User: The target is a DUF4252 domain-containing protein from Phaeodactylibacter sp.

Target sequence: MKKRIFFLMFGFVLMAAGLSAQQAKTYCNNRFGFCVNYPDMLKPASDGPANGDGIILEGEEGIKVSISGSFNVMGWTPQRIYEFALEDLTADLGTEVKPVGPRIDTDGFEARFSTDEVYQYARMWSLGDTYLIINISGPKAASEKIETLKDRIATSFGS

Starting nanobody, numbered sequentially like the target: QVQLVESGGGLVQAGGSLRLSCAASGFISNLRYDAWYRQAPGKEREWVAAIDHSDGTTKYADSVKGRFTISRDNAKNTVYLQMNSLKPEDTAVYYCYVDARDGYWGQGTQVTVSA

Structure prediction before any mutation:
Amino acid sequence: MKKRIFFLMFGFVLMAAGLSAQQAKTYCNNRFGFCVNYPDMLKPASDGPANGDGIILEGEEGIKVSISGSFNVMGWTPQRIYEFALEDLTADLGTEVKPVGPRIDTDGFEARFSTDEVYQYARMWSLGDTYLIINISGPKAASEKIETLKDRIATSFGS
Amino acid sequence: QVQLVESGGGLVQAGGSLRLSCAASGFISNLRYDAWYRQAPGKEREWVAAIDHSDGTTKYADSVKGRFTISRDNAKNTVYLQMNSLKPEDTAVYYCYVDARDGYWGQGTQVTVSA
Repeated sequence: MKKRIFFLMFGFVLMAAGLSAQQAKTYCNNRFGFCVNYPDMLKPASDGPANGDGIILEGEEGIKVSISGSFNVMGWTPQRIYEFALEDLTADLGTEVKPVGPRIDTDGFEARFSTDEVYQYARMWSLGDTYLIINISGPKAASEKIETLKDRIATSFGS
Repeated sequence: QVQLVESGGGLVQAGGSLRLSCAASGFISNLRYDAWYRQAPGKEREWVAAIDHSDGTTKYADSVKGRFTISRDNAKNTVYLQMNSLKPEDTAVYYCYVDARDGYWGQGTQVTVSA
């Protein structure tokens, strides 16, 4: 009889892991084949992203999280999509935006943008014929909270 | 507020042609590409064609290559879809999409291809 105790011991280990974990929620997008796990303090906004394929979350201190999928119908590289992200933020703010050391490769990018008043973290994943962008933006004074928050947003890809 | 208005849909016999138009009302900053999508009853919306704003490069879904042509008139702020050799399976609501700083969808125009 070799089925006795082993499975029961795994159950007890799981009960101890969550004592200080913050509540989390999940957004899944079947069209683009991703899920995002995020802390419950972020609340869904009434409007989605402009392209209609994602979710906007609102936090405290004017922090907003935009999660959107897109078809890459033009076959753009992560470098080109990064350039669009910088252009979009520049147009939204009406002033020149200073990027800070972006990391761009064939799989995506990680970038930070700032002005005297605004801070934005951006992450892009290439998913083949599609891509995912997550933006976390807010007042410059919230920059440390934004940097902490990015580590509490987890992605998974299942399609 | 930018609005996209499609026109040119209708009923046509198989083998016929239609030309769709999508006119934008208002200024679109940071225009990246125009596209056409279509949605048949009971199916998901699918991409049909796209044109890059900066260099005019065109892309097509395999199901329409050689039959459909996308083009843009920048002076009229209008994108076109010329649809030739139409088949019953081309029957759908056709939507224009503009990718820019914001994404914009039209309300759609019906194309019906009878056998």

Expert: Every structure and every effect on binding here is a computational prediction, not a measurement.

User: Would L31P/D52A/S54E in the binder tighten or loosen its grip?

Expert: Tighten it, by prediction, so this mutant becomes the baseline. In CDR2, D52 rested against target M74, which the smaller A52 only grazes. Positions 31 and 54 make no steady contact before or after. Removing a charge beside methionine may help, but no mutation is isolated.

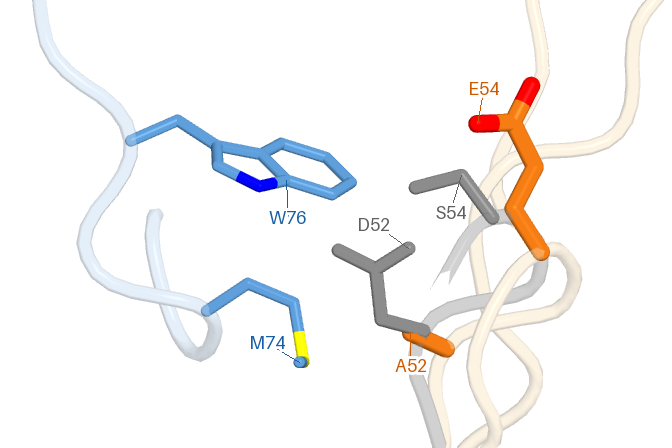
D52A and S54E near target M74 and W76, with old side chains gray, new ones orange and target residues blue. In every panel, a dashed line is a polar contact in that particular model; the description keeps to bonds found in a majority of the models.

User: Is S29I/D99F likely to make the binder stickier?

Expert: Yes, it is predicted to be stickier, and both mutations carry forward. In CDR3, F99 lies against target W76, which D99 only brushed, while position 29 still skims target A91. Binder N30 gains a hydrogen bond to target D88, and binder R32 a salt bridge to target E87, so the benefit may be partly indirect.

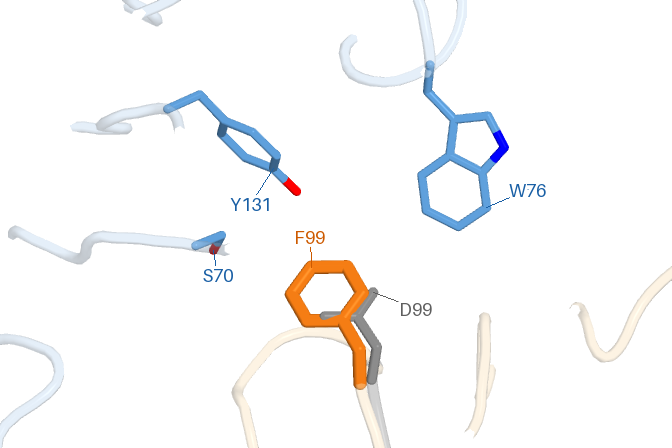
D99F with target S70, W76 and Y131.

User: Suppose someone swapped in D34N/T57I. Would that be an upgrade?

Expert: No, the prediction is more of a wash, and the baseline stays. Position 34 in CDR1 has no steady contact either way, and I57 in CDR2 meets target M74 as threonine did.

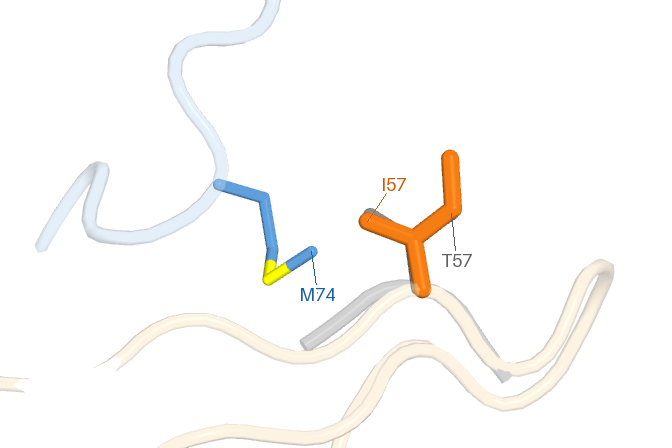
T57I beside target M74.

User: Could R32Y/E54Q give a tighter hold?

Expert: No, the modelled hold is far looser. In CDR1, Y32 keeps arginine's packing against target W76 and F84 but cannot form its salt bridges to E87 and D88. Q54 gives up the bridge that E54 makes to target R80 in this baseline, and binder N30 loses its bond to D88. Lost charge pairing probably outweighs a new bridge from binder R101 to D88.

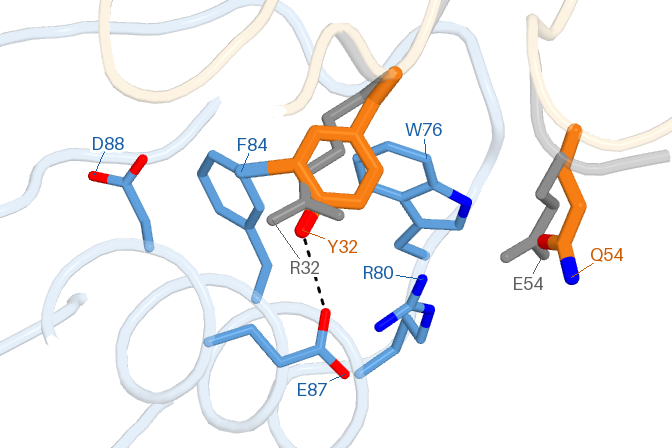
R32Y and E54Q with target W76, R80, F84, E87 and D88.

User: Does I29L/A50F/G103D weaken or strengthen binding?

Expert: It greatly weakens predicted binding, leaving no reliable docking. Binder A50 in CDR2 lightly touched target V73 and M74, so phenylalanine may be too bulky there. I29 only grazed the target and G103 had no steady contact, but neither mutation can be ruled out.

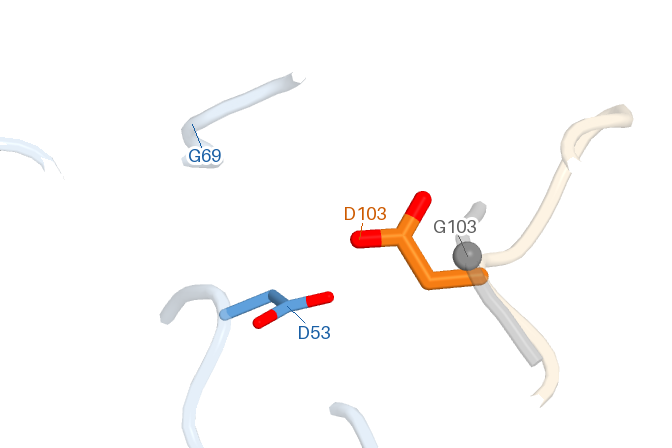
G103D overlaid on the baseline pose, near target D53 and G69.

User: Would R32L/R101G tighten or loosen the grip?

Expert: Loosen it sharply, the prediction says. L32 still covers target W76 and F84 but cannot pair with E87 and D88. G101 in CDR3 drops the salt bridge to target D92 and hardly reaches D88. Despite a new backbone hydrogen bond from binder G103 to target N51, this acidic helical surface seems to need positive partners.

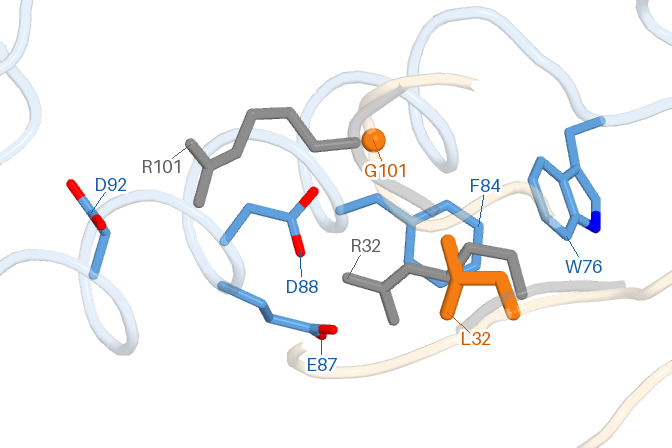
R32L and R101G with target W76, F84, E87, D88 and D92.

User: Is I29E/F99D likely to make it stickier?

Expert: No, it is expected to be far less sticky. D99 loses the packing against target W76, and binder R32 loses its bridge to target E87. E29 still grazes target A91, but may bring negative charge too near the acids around it.

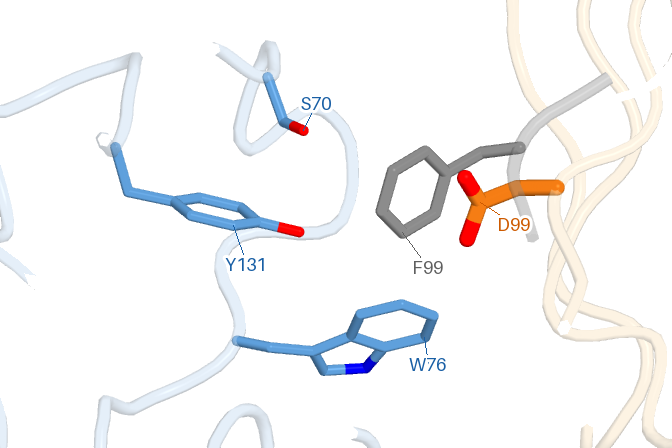
F99D near target S70, W76 and Y131.

User: Would swapping in R32N/T57V be an upgrade?

Expert: No, a large predicted downgrade, with no dependable placement on the target. Position 57 accepted isoleucine against target M74, so R32N is the likelier cause: short, neutral asparagine is poorly suited to spanning target W76 and F84 while pairing with E87 and D88.

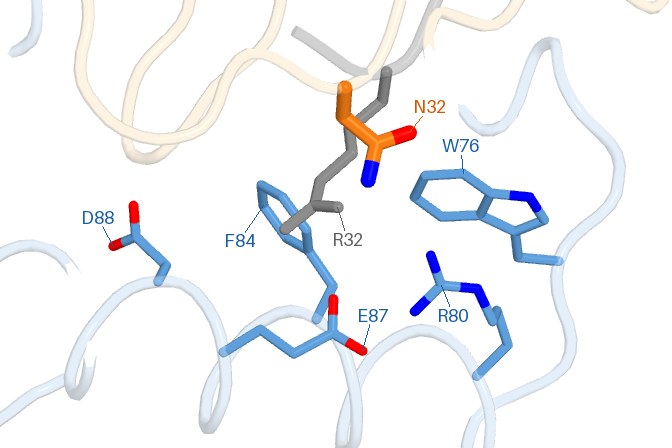
R32N with target W76, R80, F84, E87 and D88.

User: Could I29K/Y33R/F99S give a tighter hold?

Expert: No, the computed hold is much looser, and the pose is uncertain. Y33 in CDR1 sat against target V73, M74 and W76, with binder F99 also on W76 and I29 at the rim. Putting charged and polar groups against that hydrophobic patch plausibly hurts, though their shares are unknown.

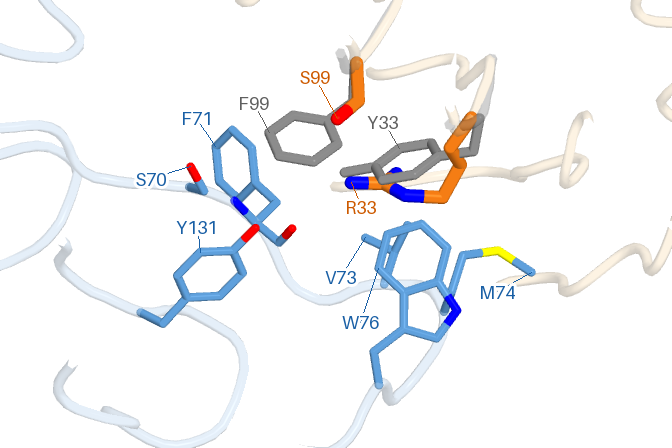
Y33R and F99S overlaid on the baseline pose, near target F71, V73, M74 and W76.

User: Does F99E/R101K/G103S weaken or strengthen binding?

Expert: Neither; predicted binding is steady, and the baseline stays. E99 leaves target W76 and brushes S70 and Y131, while S103 just reaches target N51. K101 preserves the packing on target D88 and D92 and the bridge to D92, and also meets A91. Lysine seems an adequate substitute, and the ring at 99 dispensable here.

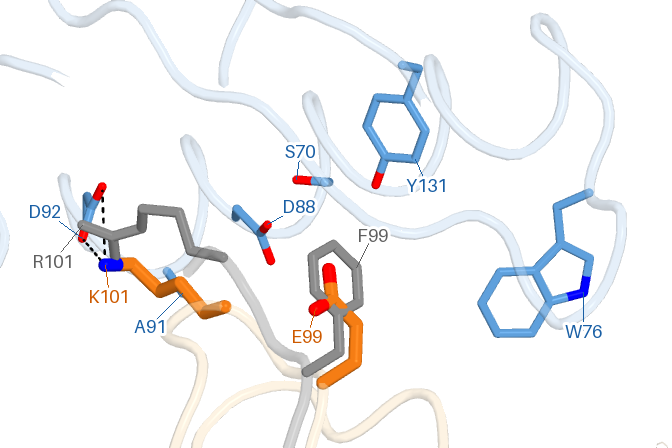
R101K and F99E with target S70, W76, D88, A91, D92 and Y131.

User: Would Y33L/K59Y tighten or loosen the grip?

Expert: Loosen it greatly, by prediction, with no trustworthy pose. Leucine is hydrophobic but may not cover target V73, M74 and W76 as tyrosine's broad ring does. K59 in CDR2 also leaned on M74, so either mutation could be responsible.

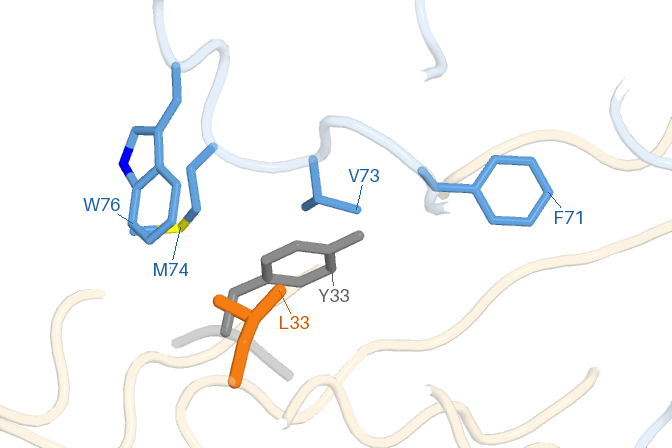
Y33L with target F71, V73, M74 and W76.

User: Is R32K/R101S/Y104N likely to make it stickier?

Expert: No, it is predicted to be less sticky. K32 retains target W76, F84 and the D88 bridge, but not the E87 bridge. S101 trades its bridge to target D92 for a hydrogen bond to D88, while binder N30 loses its own bond to D88. Position 104 has no steady contact either way. Lysine may lack the reach of arginine's forked tip, though the charge lost at 101 could also matter.

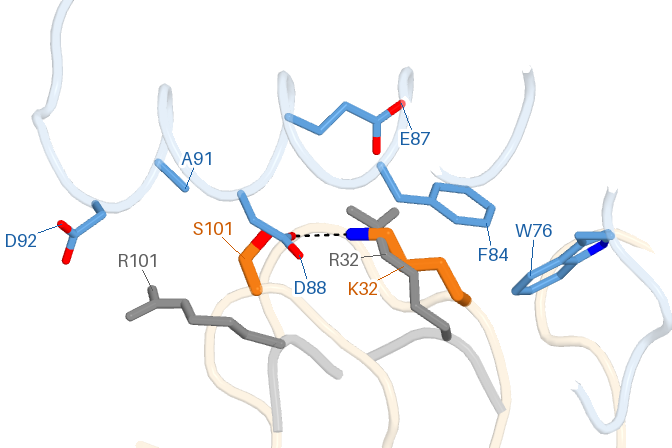
R32K and R101S with target W76, F84, E87, D88 and D92.

User: Suppose R32K/Y33R went in. An upgrade?

Expert: No, a steep computed downgrade, without a convincing complex. K32 still docked in the previous mutant, which points toward R33, a charge where tyrosine covered nonpolar target V73, M74 and W76.

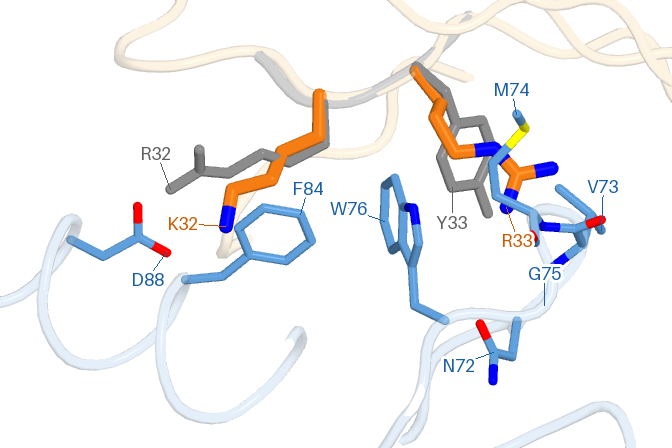
R32K and Y33R overlaid on the baseline pose, near target V73, M74, W76, F84 and D88.

User: Could A50G/F99E/G103A give a tighter hold?

Expert: Yes, the modelled hold is tighter, and this becomes the baseline. E99 leaves target W76 to hydrogen bond with target N51, as the backbone of binder A100 now does too. A103 rests on N51 and forms a backbone-to-backbone hydrogen bond with target A50. Binder G50 only grazes target M74, and binder Y37 and T57 lose their packing on target F71 and M74, respectively. CDR3's new bonds to the target loop may more than repay those losses.

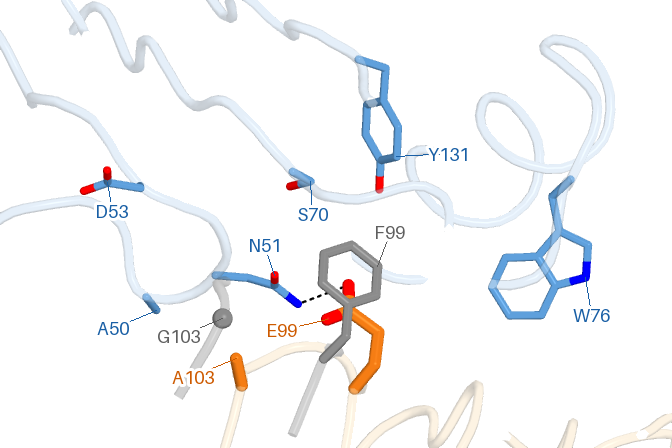
F99E and G103A with target A50, N51, D53 and W76.

User: Does Y97W/E99F weaken or strengthen binding?

Expert: It weakens predicted binding severely. W97 in CDR3 settles on target F71, where tyrosine only skimmed N51, and F99 covers target W76 and F84. However, binder positions 99, 100 and 103 lose their hydrogen bonds to the target's A50–N51 loop, and binder R45 nears the like-charged target R31. Added aromatic packing apparently cannot compensate.

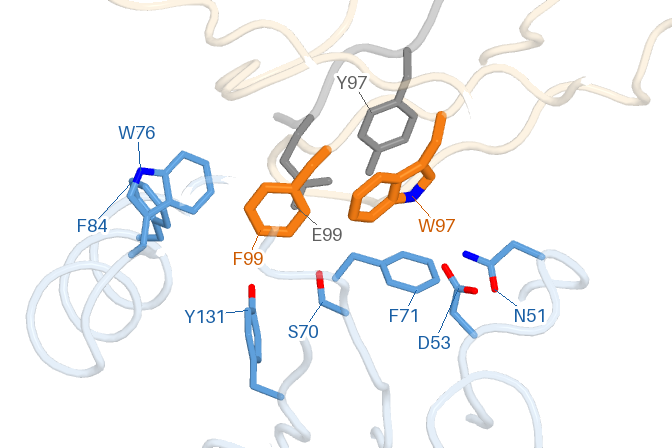
E99F and Y97W with target N51, F71, W76 and F84.

User: Would G50D/D102E tighten or loosen the grip?

Expert: The expected grip is far looser, and no reliable pose emerges. D50 would put a charge near target M74, while the longer E102 might disturb CDR3 where D102 lay against target A50. Both explanations are tentative.

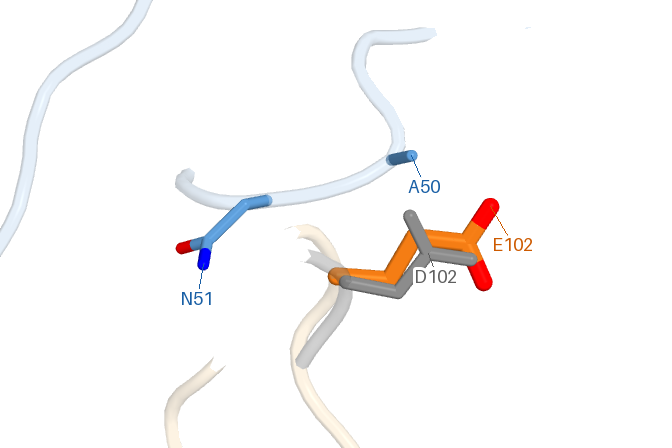
D102E overlaid on the baseline pose, beside target A50 and N51.

User: Is A52L/D102E likely to make it stickier?

Expert: No, far less sticky in the prediction. L52 gains packing on target M74 and W76, and E102 still meets target A50, yet binder E99, A100 and A103 lose their hydrogen bonds to the target loop. D102E is a suspect, being shared with the previous mutant, but leucine's bulk could also shift the binder.

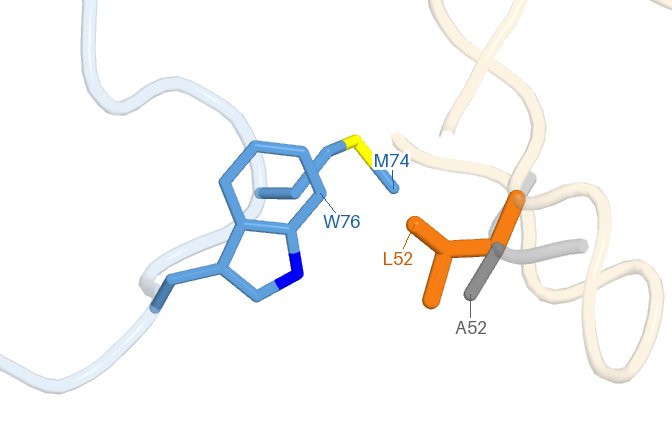
A52L beside target M74 and W76.

User: Would swapping in I51L/R101W/A103I be an upgrade?

Expert: No, a major predicted downgrade. W101 lies against target D88 and D92 without a salt bridge. I103 loses the backbone bond to target A50 and scarcely touches N51, to which binder E99 and A100 no longer bond. Binder position 51 grazes target M74 as before. Lost charge at 101 and crowding at 103 are both plausible causes.

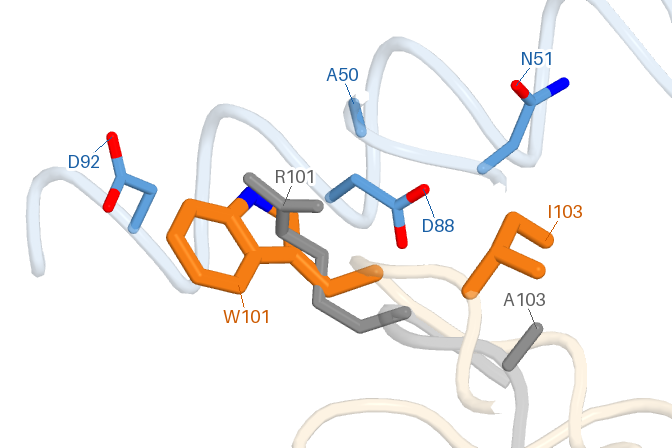
R101W and A103I with target A50, N51, D88 and D92.

User: Which design comes out best?

Expert: The A50G/F99E/G103A mutant, which has a confidently modelled interface and far better predicted binding than the start. Altogether it carries S29I/L31P/A50G/D52A/S54E/D99E/G103A.

Its sequence: QVQLVESGGGLVQAGGSLRLSCAASGFIINPRYDAWYRQAPGKEREWVAGIAHEDGTTKYADSVKGRFTISRDNAKNTVYLQMNSLKPEDTAVYYCYVEARDAYWGQGTQVTVSA

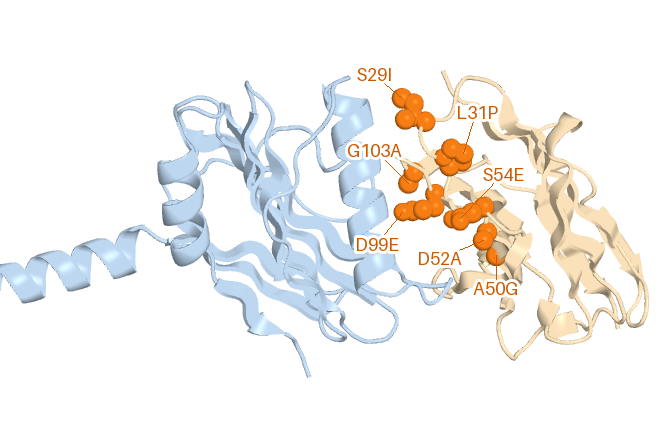
The whole final complex, with the target pale blue, the binder pale orange and side chains that differ from the start as orange spheres.

User: What does this target want from a binder?

Expert: The predictions favor positive side chains facing the target's acidic helical surface. Binder R32 both covers target W76 and F84 and pairs with E87 and D88, while arginine, or perhaps lysine, at 101 pairs with target D92. Binder N30 adds hydrogen bonds there, and E54 complements target R80.

They also favor aromatic Y33 on the target's V73, M74 and W76 patch, flanked by binder W47 and K59, and a CDR3 in which E99, A100 and a small A103 hydrogen bond to the target's A50–N51 loop.

Because mutations come in groups, the cautions are inferences: avoid replacing binder R32 or Y33, removing the charge at 101, lengthening D102, adding bulk at binder 50, 52 or 103 or charge at 50, and trading the loop's hydrogen bonds for more hydrophobic contact.